Here is the target, the CATRA-Associated Small Protein domain-containing protein from Pseudonocardiaceae, possibly one domain of it: MWLDDVFRQDAHQVLAALLGARRSAVEWSTVADAVGDLESALRAGDAARFDSMVARLERMTEPRVDDIDPKEDAPPPPPLRDRMVHLQRQMDVDNLDDRKDLQGKEK
And here is the starting binder, an antibody Fv made of a heavy variable domain (VH) and a light variable domain (VL): VH: EVQLVQSGAEVKKPGESLKISCKGSGYTFTNSWIGWVRQMPGKGLEWMGVIYPGNGNTRYSPSFQGQVTISADKSISTAYLQWSSLKASDTAMYYCARIPSSLELRLSGKKAAVWGKGTTVTVSS VL: QSVLTQPPSASGTPGQRVTISCSGSSSISLTVRLYWYQQLPGTAPKLFIYRAEYRPSGVPDRFSGSKSGTSASLAISGLRSEDEADYYCAARDISLSGLVFGTGTKVTVL

Backbone model:
């Protein structure tokens, strides 16, 4: 209940960080897989799996201080970006009551 | 520096009302959950509830639903815990805590997870 | 009501390793988050471990956490007198639809 609402803020912040990040195509493919698992967990109402996927995405926000070729890095590919934006809106804590109604059932 | 400053100790009688405060500084108050925690004398910690000051969304632990009111005034960066009618069993230490995201903990470390120093509430005849 | 059970006390001599368990009912085995807090006498709790095993910067690396199923452990290696405190785990309790703190463990340095 309220703990799940707090966890949505975590997801919102992680998605915001990824939306502003530059990564390689291989890294974006890994991000896309984790985003897909997050979407699946959200649809299933699987809170433990949802939180595990948020943790996975958090690790993908780590700065790549050892990457010496940042010129090959790019913003998220548009299909992935659009999915992350959609998810981020669902996690928006400023509209948590509205988001809860959309996720569960109509009030 | 992130800080939470709590109001001073309270000595009350059963049946009286009370509102204690928790003022946040050093961060964007409206963008973080604030939680309240009770610690009865000689006992452990108990989560009471949380508020998101940006929109006023408030959630209570089942044990505290209907027993207290959690609120915030974002214009002065302050969260509140309130009783309409105190009981002797409300005698405890009450902490407020900023609830950081896991990303904030990874990037900023333990400095993101700040608690107030607590407010002692004593309710006795 | 579900509880997170911890041993009431644990002790060791300086330099030893002390392990504190945190175990719960089957409803807690589905926890999404597990935290460990240190509470020094007369002070507010401080977060030492989040997500069961991650240590935020500023926490000594002699503190470590682990989780397996419905149980978790906090380990303190190289025990020091300053580690004498109460330690609490905290996790999501699905049956209560909220967060719960463990019963607490007083660590004594002999």
């Amino acid at each position: 209940m309220w703990l799940d609402d707090v966890f949505r803020q975590d997801a919102h912040q992680v998605l915001a960080a990824l939306l502003g990040a530059r990564r390689s195509a291989v890294e974006w493919s890994t991000v896309a897989d984790a985003v897909g698992d997050l979407e699946s967990a959200l649809r299933a109402g699987d809170a433990a799996r949802f939180d595990s996927m948020v943790a996975r995405l958090e690790r993908m926000t780590e700065p790549r201080v050892d990457d010496i070729d940042p010129k090959e890095d790019a913003p998220p590919p548009p299909p992935l970006r659009d999915r992350m934006v959609h998810l981020q809106r669902q996690m928006d804590v400023d509209n948590l009551d509205d988001r809860k109604d959309l996720q569960g059932k109509e009030k | 520096e992130v800080q939470l400053v709590q109001s001073g100790a309270e000595v009350k009688k059963p049946g009286e009302s009370l509102k204690i405060s928790c003022k946040g500084s050093g961060y964007t108050f409206t963008n973080s959950w604030i939680g309240w925690v009770r610690q009865m004398p000689g006992k452990g910690l108990e989560w009471m509830g949380v508020i998101y000051p940006g929109n006023g969304n408030t959630r209570y632990s089942p044990s505290f639903q209907g027993q207290v009111t959690i609120s915030a005034d974002k214009s002065i960066s302050t969260a509140y815990l309130q009783w309409s009618s105190l009981k002797a069993s409300d005698t405890a230490m009450y902490y407020c805590a900023r609830i950081p995201s896991s990303l904030e903990l990874r990037l900023s470390g333990k400095k993101a997870a700040v608690w107030g120093k607590g407010t002692t509430v004593t309710v006795s005849s | 009501q579900s509880v997170l059970t911890q041993p009431p006390s644990a002790s060791g001599t300086p330099g030893q390793r002390v392990t504190i368990s945190c175990s719960g009912s089957s409803s807690i085995s589905l926890t999404v988050r597990l935290y460990w807090y240190q509470q020094l006498p007369g002070t507010a709790p401080k977060l030492f471990i989040y997500r069961a095993e991650y240590r935020p910067s500023g926490v000594p690396d002699r503190f470590s956490g682990s989780k397996s199923g419905t149980s978790a452990s906090l380990a303190i290696s190289g025990l020091r007198s300053e580690d004498e405190a109460d330690y609490y785990c905290a996790a999501r309790d699905i049956s209560l639809s909220g967060l719960v703190f463990g019963t607490g463990t007083k660590v004594t340095v002999l």

Binder residues are numbered sequentially along each chain, not by an antibody scheme. The structures and the verdicts on binding are all computed, sensible estimates from a prediction model rather than measurements.

What does the site look like? Two helical stretches of the target form most of it: one from Asp5 to Ala17, the other from Ala47 to Thr61. Loop residues Trp2, Asp4, Glu62, Val93 and Asp94 fill in the edges. Notice how much of it is acidic: Asp4, Asp5, Asp10, Asp51, Glu58, Glu62 and Asp94. Between the acids lie greasy patches at Val6, Phe7, Ala48 and Ala55.

The starting binder answers with arginines. VL Arg33 pairs with Asp10 and Asp51, VL Arg51 with Asp51 and Glu58, VL Arg92 with Asp4, VH Arg59 with Asp5, and VH Arg106 with Glu62. VH Trp33, VH Leu103 and VL Val32 add packing. This is the first parent.

What happens if one arginine goes and another arrives? The candidate carries VH S101R and VL R33L. VH Ser101 packs against Asp10 and hydrogen-bonds to Gln13; VL Arg33 lies on Phe7 and Asp51 and forms salt bridges with Asp10 and Asp51. The pair ranks worse, so the parent stays. The model places neither new side chain with confidence, so there are no new contacts to read. A likely factor is that leucine has no charge to offer the two aspartates.

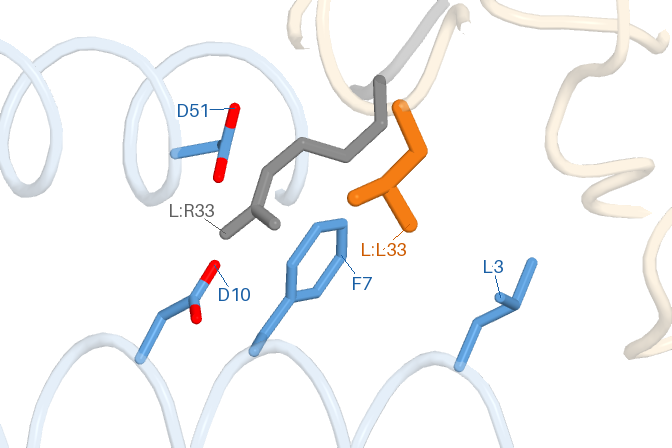
Close-up of VL R33L, with the old side chain in gray, the new one in orange and the target's Leu3, Phe7, Asp10 and Asp51 in blue. These views use one predicted model apiece and draw its polar contacts as dashes; the discussion ignores those that don't recur across predictions.

Can two small serines be put to more use? Take VH S102T with VL S97H. VH Ser102 reaches Asp10 only through a backbone hydrogen bond, and VL Ser97 just grazes Trp2. This candidate comes out ahead in the prediction and becomes the parent. VH Thr102 keeps the backbone bond, adds a side-chain hydrogen bond to Asp10 and packs on Glu58, while VL His97 rests on Trp2 and Leu3. There is a price: VH Asn31 loses its backbone bond to Gln9, and VH Leu103 its packing on Val14. The gain probably reflects the larger surface both new side chains offer, though the two mutations aren't separated.

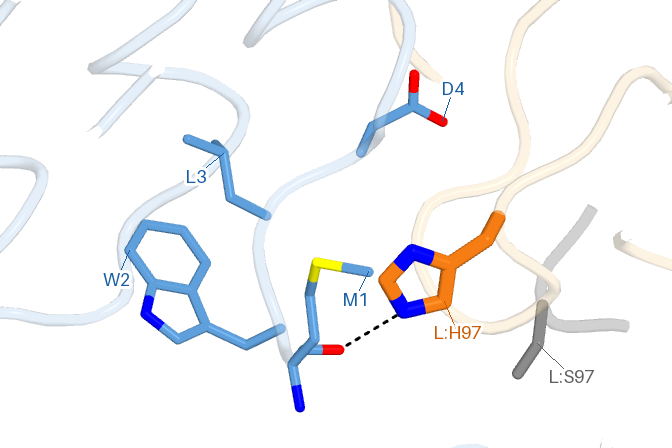
Close-up of VL S97H beside the target's Met1, Trp2, Leu3 and Asp4, with the old binder laid onto the new pose.

What if the second heavy-chain loop turns greasier? The mutations are VH Y52V and VH G54F. VH Tyr52 packs on Val93, and VH Gly54 skims past Asp94. Predicted affinity falls by a large margin, and the parent is unchanged. Neither replacement gets a trustworthy position in the model. Valine is smaller than tyrosine and has neither its ring nor its hydroxyl, which may be part of the trouble; the share owed to phenylalanine is unknown.

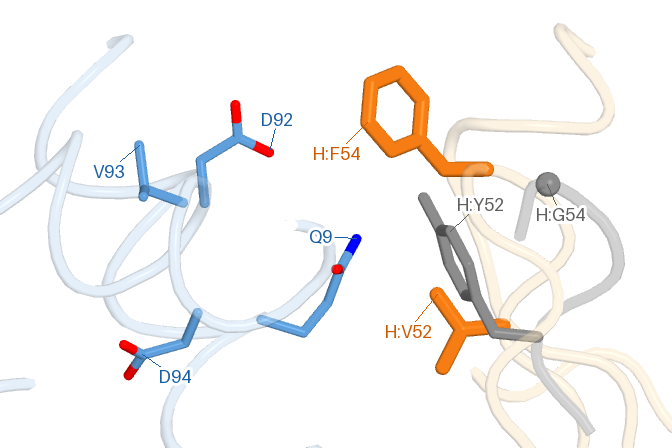
Close-up of VH Y52V and VH G54F near the target's Gln9, Asp92, Val93 and Asp94.

Does it matter which positive charge sits at VL 51, and whether there is one at VL 92? Consider VL R51K with VL R92L. VL Arg51 bridges to Asp51 and Glu58 and packs on Ala55; VL Arg92 bridges to Asp4 and packs on Val6 and Phe7. The candidate is computed to be unfavorable, and the parent holds. VL Lys51 keeps only the Asp51 bridge, and VL Leu92 keeps only Phe7. New contacts do appear on the heavy chain, including a hydrogen bond from VH Asn57 to Asp5, but they don't make up the difference. The lost charge pairing with Glu58 and Asp4 is a reasonable suspect.

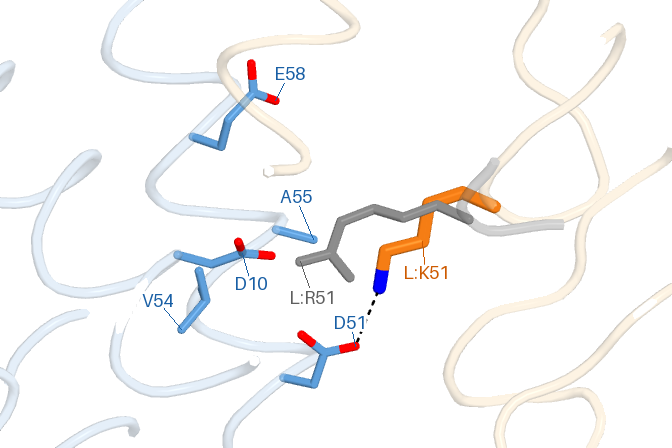
Close-up of VL R51K among the target's Asp10, Asp51, Val54, Ala55 and Glu58.

How much does the tip of the third heavy-chain loop contribute? Here VH L103G comes together with VH G54P. VH Leu103 packs on Gln13, while VH Gly54 still only skims Asp94. The modelled interface deteriorates badly, and the parent survives. Again the model commits to no placement for either residue. Glycine has no side chain with which to cover Gln13, which may explain some of the loss, but proline at VH 54 could be just as responsible.

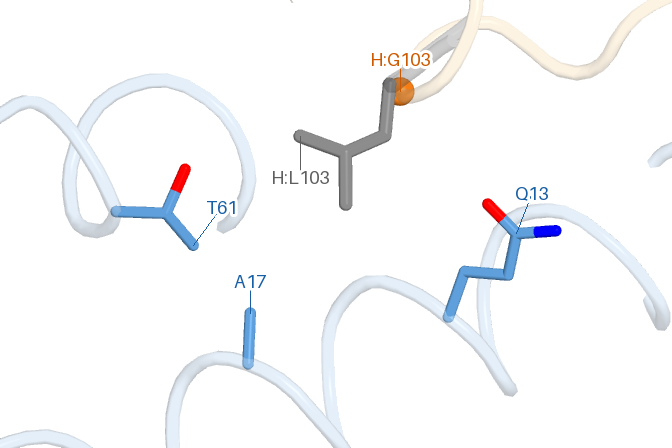
Close-up of VH L103G, laid onto the earlier design's pose, with the target's Gln13, Ala17 and Thr61.

Can one aromatic ring replace another, while a third replaces an arginine? The mutations are VH W33F and VL R92Y. VH Trp33 packs on Asp5; VL Arg92 bridges to Asp4 and leans on Val6 and Phe7. This one ranks better, and both mutations pass into the parent. The pose shifts. VH Phe33 now packs on Asp5, Val6 and Gln9, and VL Tyr92 hydrogen-bonds to Asp4 while packing on it and on Phe7. The gain comes despite lost salt bridges from VH Arg59 to Asp5 and from VL Arg51 to Asp51. Tyrosine plausibly suits this spot because it pairs a polar group with an aromatic face, but the two mutations share the credit.

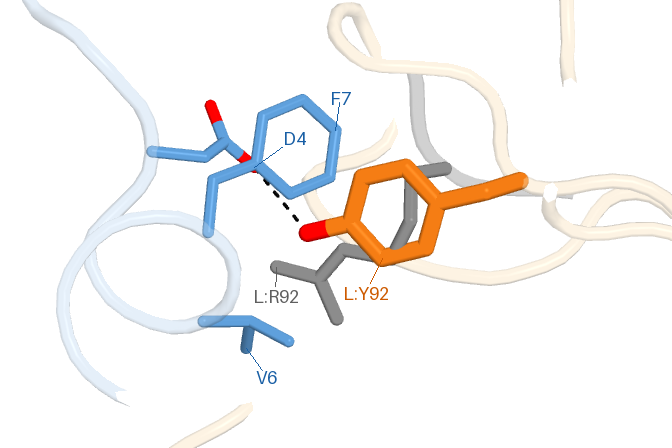
Close-up of VL R92Y against the target's Asp4, Val6 and Phe7.

What about moving bulk and charge around again, with VH N55R and VL R33W? The side chain of VH Asn55 hydrogen-bonds to the backbone of Val93, and VL Arg33 still holds Asp10 and Asp51 and packs on Phe7. The candidate falls far behind in the prediction, leaving the parent in place. The pose moves, and neither new residue keeps a steady contact with the target. Tryptophan is large but uncharged, so it can't replace the arginine's salt bridges; that is the likeliest reading, with the effect of VH Arg55 unresolved.

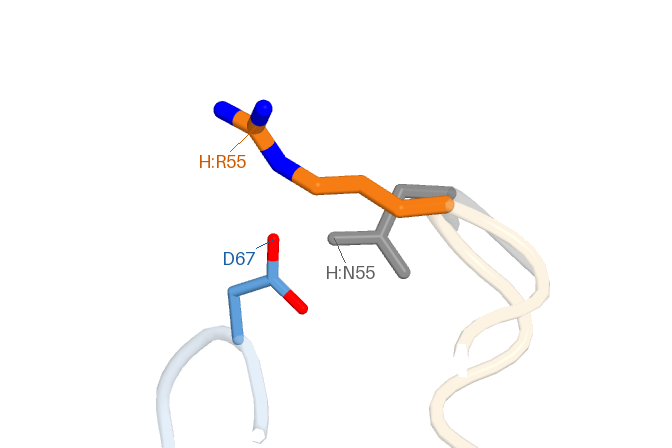
Close-up of VH N55R and the target's Asp67, with the old binder laid onto the new pose.

Could aromatic rings stand in for two light-chain arginines at once? The candidate has VL R33Y and VL R51F. VL Arg33 makes its usual contacts with Phe7, Asp10 and Asp51; VL Arg51 packs on Ala55 and bridges to Glu58, although it also sits near the target's Arg59, a like charge. Predicted affinity drops steeply, and the parent remains. The model has no firm position for either ring. Two positive charges vanish from an acidic surface, which probably hurts.

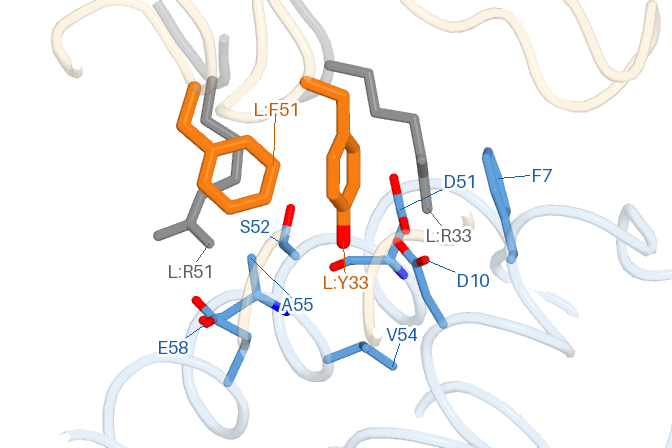
Close-up of VL R33Y and VL R51F, laid onto the earlier design's pose, with the target's Phe7, Asp10, Asp51, Ser52, Val54, Ala55 and Glu58.

Are VH Arg106 and the new VL Tyr92 essential? Try VH R106H with VL Y92S. VH Arg106 packs on Glu58 and Glu62, bridges to Glu58 and hydrogen-bonds to Thr61; VL Tyr92 hydrogen-bonds to Asp4 and packs on it and on Phe7. The prediction calls it roughly a tie, so the parent is retained. VH His106 still packs on both glutamates and hydrogen-bonds to Glu62, whereas VL Ser92 touches only Phe7. As the pose shifts, VH Arg59 regains its bridge to Asp5 and VH Phe33 reaches Val93. Such gains may offset the losses.

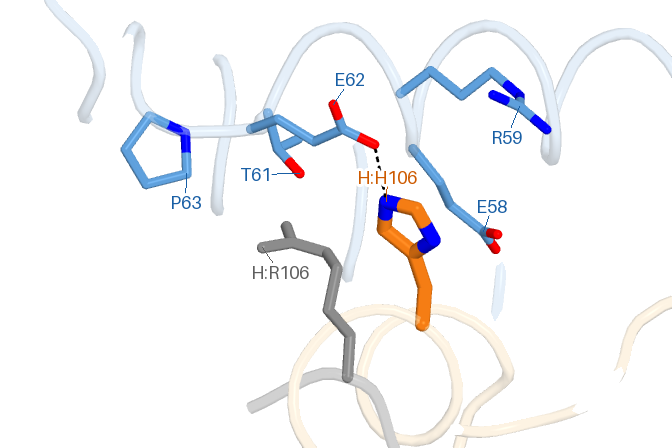
Close-up of VH R106H among the target's Glu58, Arg59, Thr61, Glu62 and Pro63.

What if VH 55 shrinks instead, and an idle leucine becomes an arginine? That is VH N55S with VH L107R. VH Asn55 hydrogen-bonds to the backbone of Val93; VH Leu107 has no steady contact at all. The candidate is computed to be favorable, and it becomes the parent. VH Ser55 merely brushes Val93 and Asp94, but VH Arg107 hydrogen-bonds to Thr61. The third loop resettles: VH Thr102 now hydrogen-bonds to Glu58, as does the backbone of VH Leu103, while VH Arg106 gives up its bridge to Glu58. A polar side chain gaining a partner where leucine had none is a likely contributor, though not a proven one.

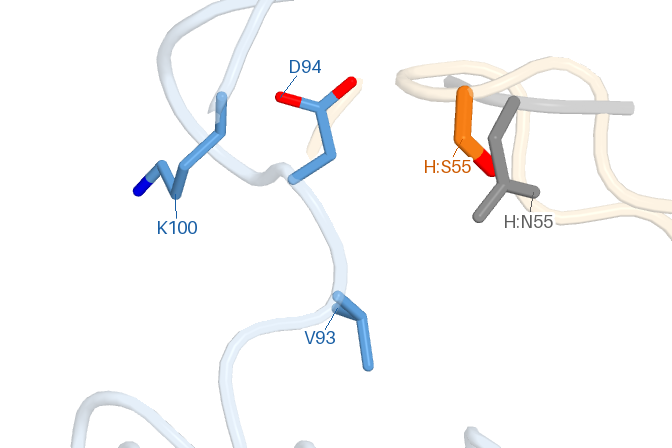
Close-up of VH N55S near the target's Val93, Asp94 and Lys100.

If the site is acidic, shouldn't a lysine be welcome? The pair is VH G54S and VH T102K. VH Gly54 hardly meets Asp94; VH Thr102 has a backbone hydrogen bond to Asp10, packs on that residue and hydrogen-bonds to Glu58. The result ranks worse, and the parent stands. Yet VH Ser54 gains a hydrogen bond to Asp94, and VH Lys102 forms salt bridges with Asp10 and Asp51. Against that, the backbone bond from VH Leu103 to Glu58 and the bond from VH Arg107 to Thr61 disappear. The contact list alone doesn't explain this outcome, a useful warning against simply counting salt bridges.

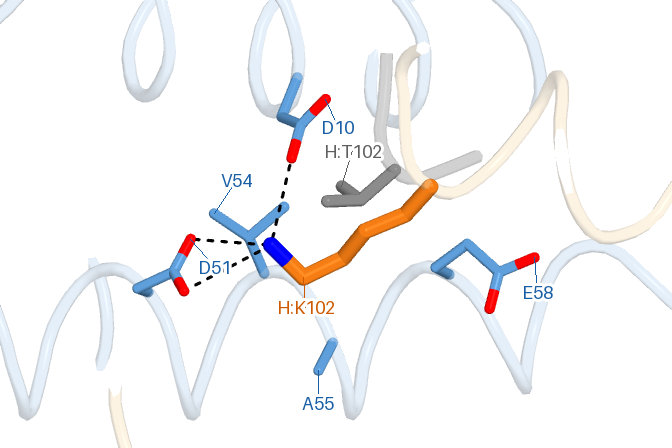
Close-up of VH T102K beside the target's Asp10, Asp51, Val54, Ala55 and Glu58.

What do a proline and an asparagine do to the light-chain side? Now come VL R33P and VL Y92N. VL Arg33 holds its two aspartates and Phe7; VL Tyr92 hydrogen-bonds to Asp4 and packs on Asp4, Val6 and Phe7. The modelled interface deteriorates sharply, and nothing is carried forward. Both replacements touch only Phe7, and VL His97 also loses a hydrogen bond to Asp4. Uncharged proline can't form the arginine's salt bridges, a probable part of the damage.

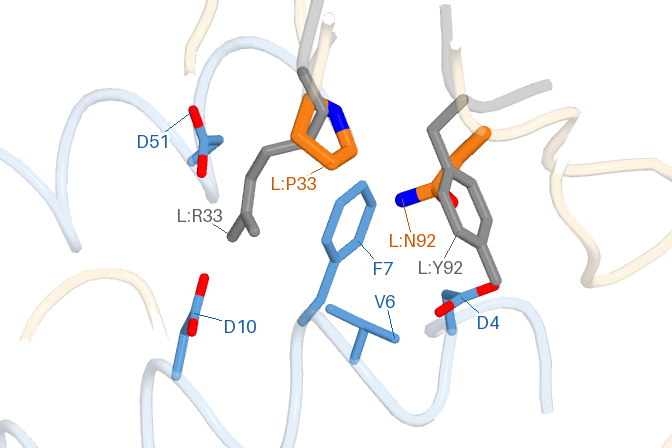
Close-up of VL R33P and VL Y92N with the target's Asp4, Val6, Phe7, Asp10 and Asp51.

Does valine at VH 52 fare differently beside an added lysine? The mutations are VH S32K and VH Y52V. VH Ser32 grazes Gln9, and VH Tyr52 hydrogen-bonds to Gln9 and packs on Val93. The candidate comes out behind in the prediction, so the parent keeps its place. VH Lys32 only brushes Gln9 and Gln13, and VH Val52 only brushes Asp5, Val93 and Asp94. Valine has no polar side-chain group to replace tyrosine's bond to Gln9, which fits the decline.

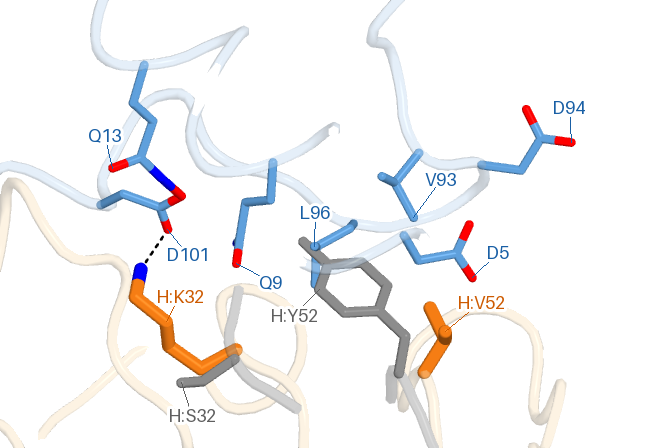
Close-up of VH S32K and VH Y52V near the target's Asp5, Gln9, Gln13, Val93, Asp94, Leu96 and Asp101.

And a larger aliphatic there, with an acid at the loop tip? Picture VH Y52I and VH L103E. VH Tyr52 has the contacts just described; VH Leu103 packs on Gln13 and Glu58 and hydrogen-bonds to Glu58 through its backbone. Predicted affinity falls heavily, and the parent is untouched. VH Ile52 packs on Asp5 and Val93 but loses Gln9. VH Glu103 moves to Ala17 and Thr61, giving up its old contacts. A negative charge is a poor match for a surface this acidic, so repulsion is a fair inference, though isoleucine may add to the harm.

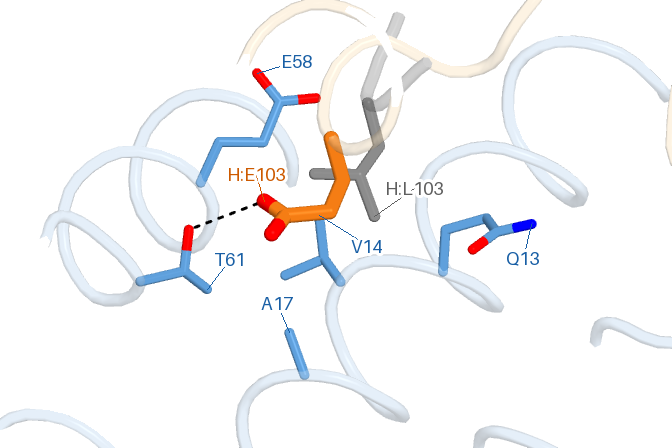
Close-up of VH L103E with the target's Gln13, Val14, Ala17, Glu58 and Thr61.

What if VH 101 gains a methyl group while VL 92 becomes a flexible, greasy methionine? These are VH S101T and VL Y92M. VH Ser101 hydrogen-bonds to Gln13; VL Tyr92 bonds to Asp4 and packs on Asp4, Val6 and Phe7. The candidate is computed to be unfavorable, and the parent is kept. VH Thr101 retains its bond and packs on Gln9 and Gln13, but VL Met92 holds only Phe7, and VH Leu103 loses its contacts with Glu58. Methionine can't hydrogen-bond to Asp4 as tyrosine does, which may be part of the answer; serine loses that bond too, without a clear net cost in its own pairing.

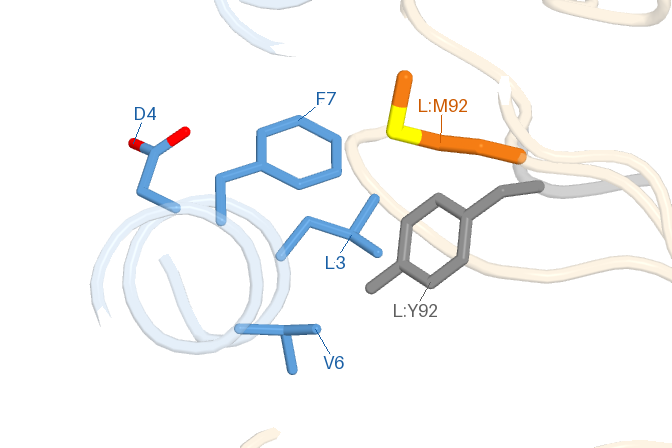
Close-up of VL Y92M with the target's Leu3, Asp4, Val6 and Phe7.

So which design is best overall? It is the parent that gained VH N55S and VH L107R, on top of VH S102T, VL S97H, VH W33F and VL R92Y. It ranks far better than the start, and its modelled interface is confident. Its sequence is: VH: EVQLVQSGAEVKKPGESLKISCKGSGYTFTNSFIGWVRQMPGKGLEWMGVIYPGSGNTRYSPSFQGQVTISADKSISTAYLQWSSLKASDTAMYYCARIPSTLELRRSGKKAAVWGKGTTVTVSS VL: QSVLTQPPSASGTPGQRVTISCSGSSSISLTVRLYWYQQLPGTAPKLFIYRAEYRPSGVPDRFSGSKSGTSASLAISGLRSEDEADYYCAAYDISLHGLVFGTGTKVTVL

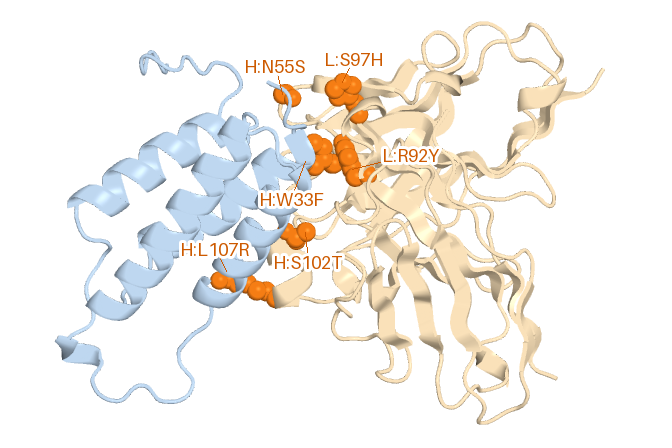
The whole final complex, with the target in pale blue, the binder in pale orange and the side chains that differ from the start as orange spheres.

What, then, does this target want from a binder, as far as the predictions go? On the light chain, they favor arginine at VL 33, facing Asp10, Asp51 and Phe7. Leucine, tryptophan, tyrosine and proline all appear in losing candidates, though always with a second mutation. Arginine is also favored at VL 51, near Asp51 and Glu58; lysine and phenylalanine both lose in company. At VL 92, tyrosine looks best beside Asp4 and Phe7, but serine's near tie says it isn't indispensable. Histidine at VL 97 belongs to a winning pair.

On the heavy chain, the predictions favor tyrosine at VH 52, where valine and isoleucine fall short, and phenylalanine at VH 33, packed on Asp5, Val6 and Gln9. Keep glycine at VH 54 and a small serine at VH 101. Threonine suits VH 102 better than lysine does, and leucine at VH 103 outperforms glycine or glutamate. At VH 106, arginine and histidine look interchangeable, while arginine at VH 107 and serine at VH 55 arrive together in a winner.

What should be avoided? Above all, stripping positive charge from VL 33 and VL 51, or putting negative charge near Glu58. But don't assume that every added positive charge helps: VH Arg101, VH Lys102, VH Lys32 and VH Arg55 all sit in losing candidates. Since every candidate changes two residues, read each of these preferences as a lead to test alone.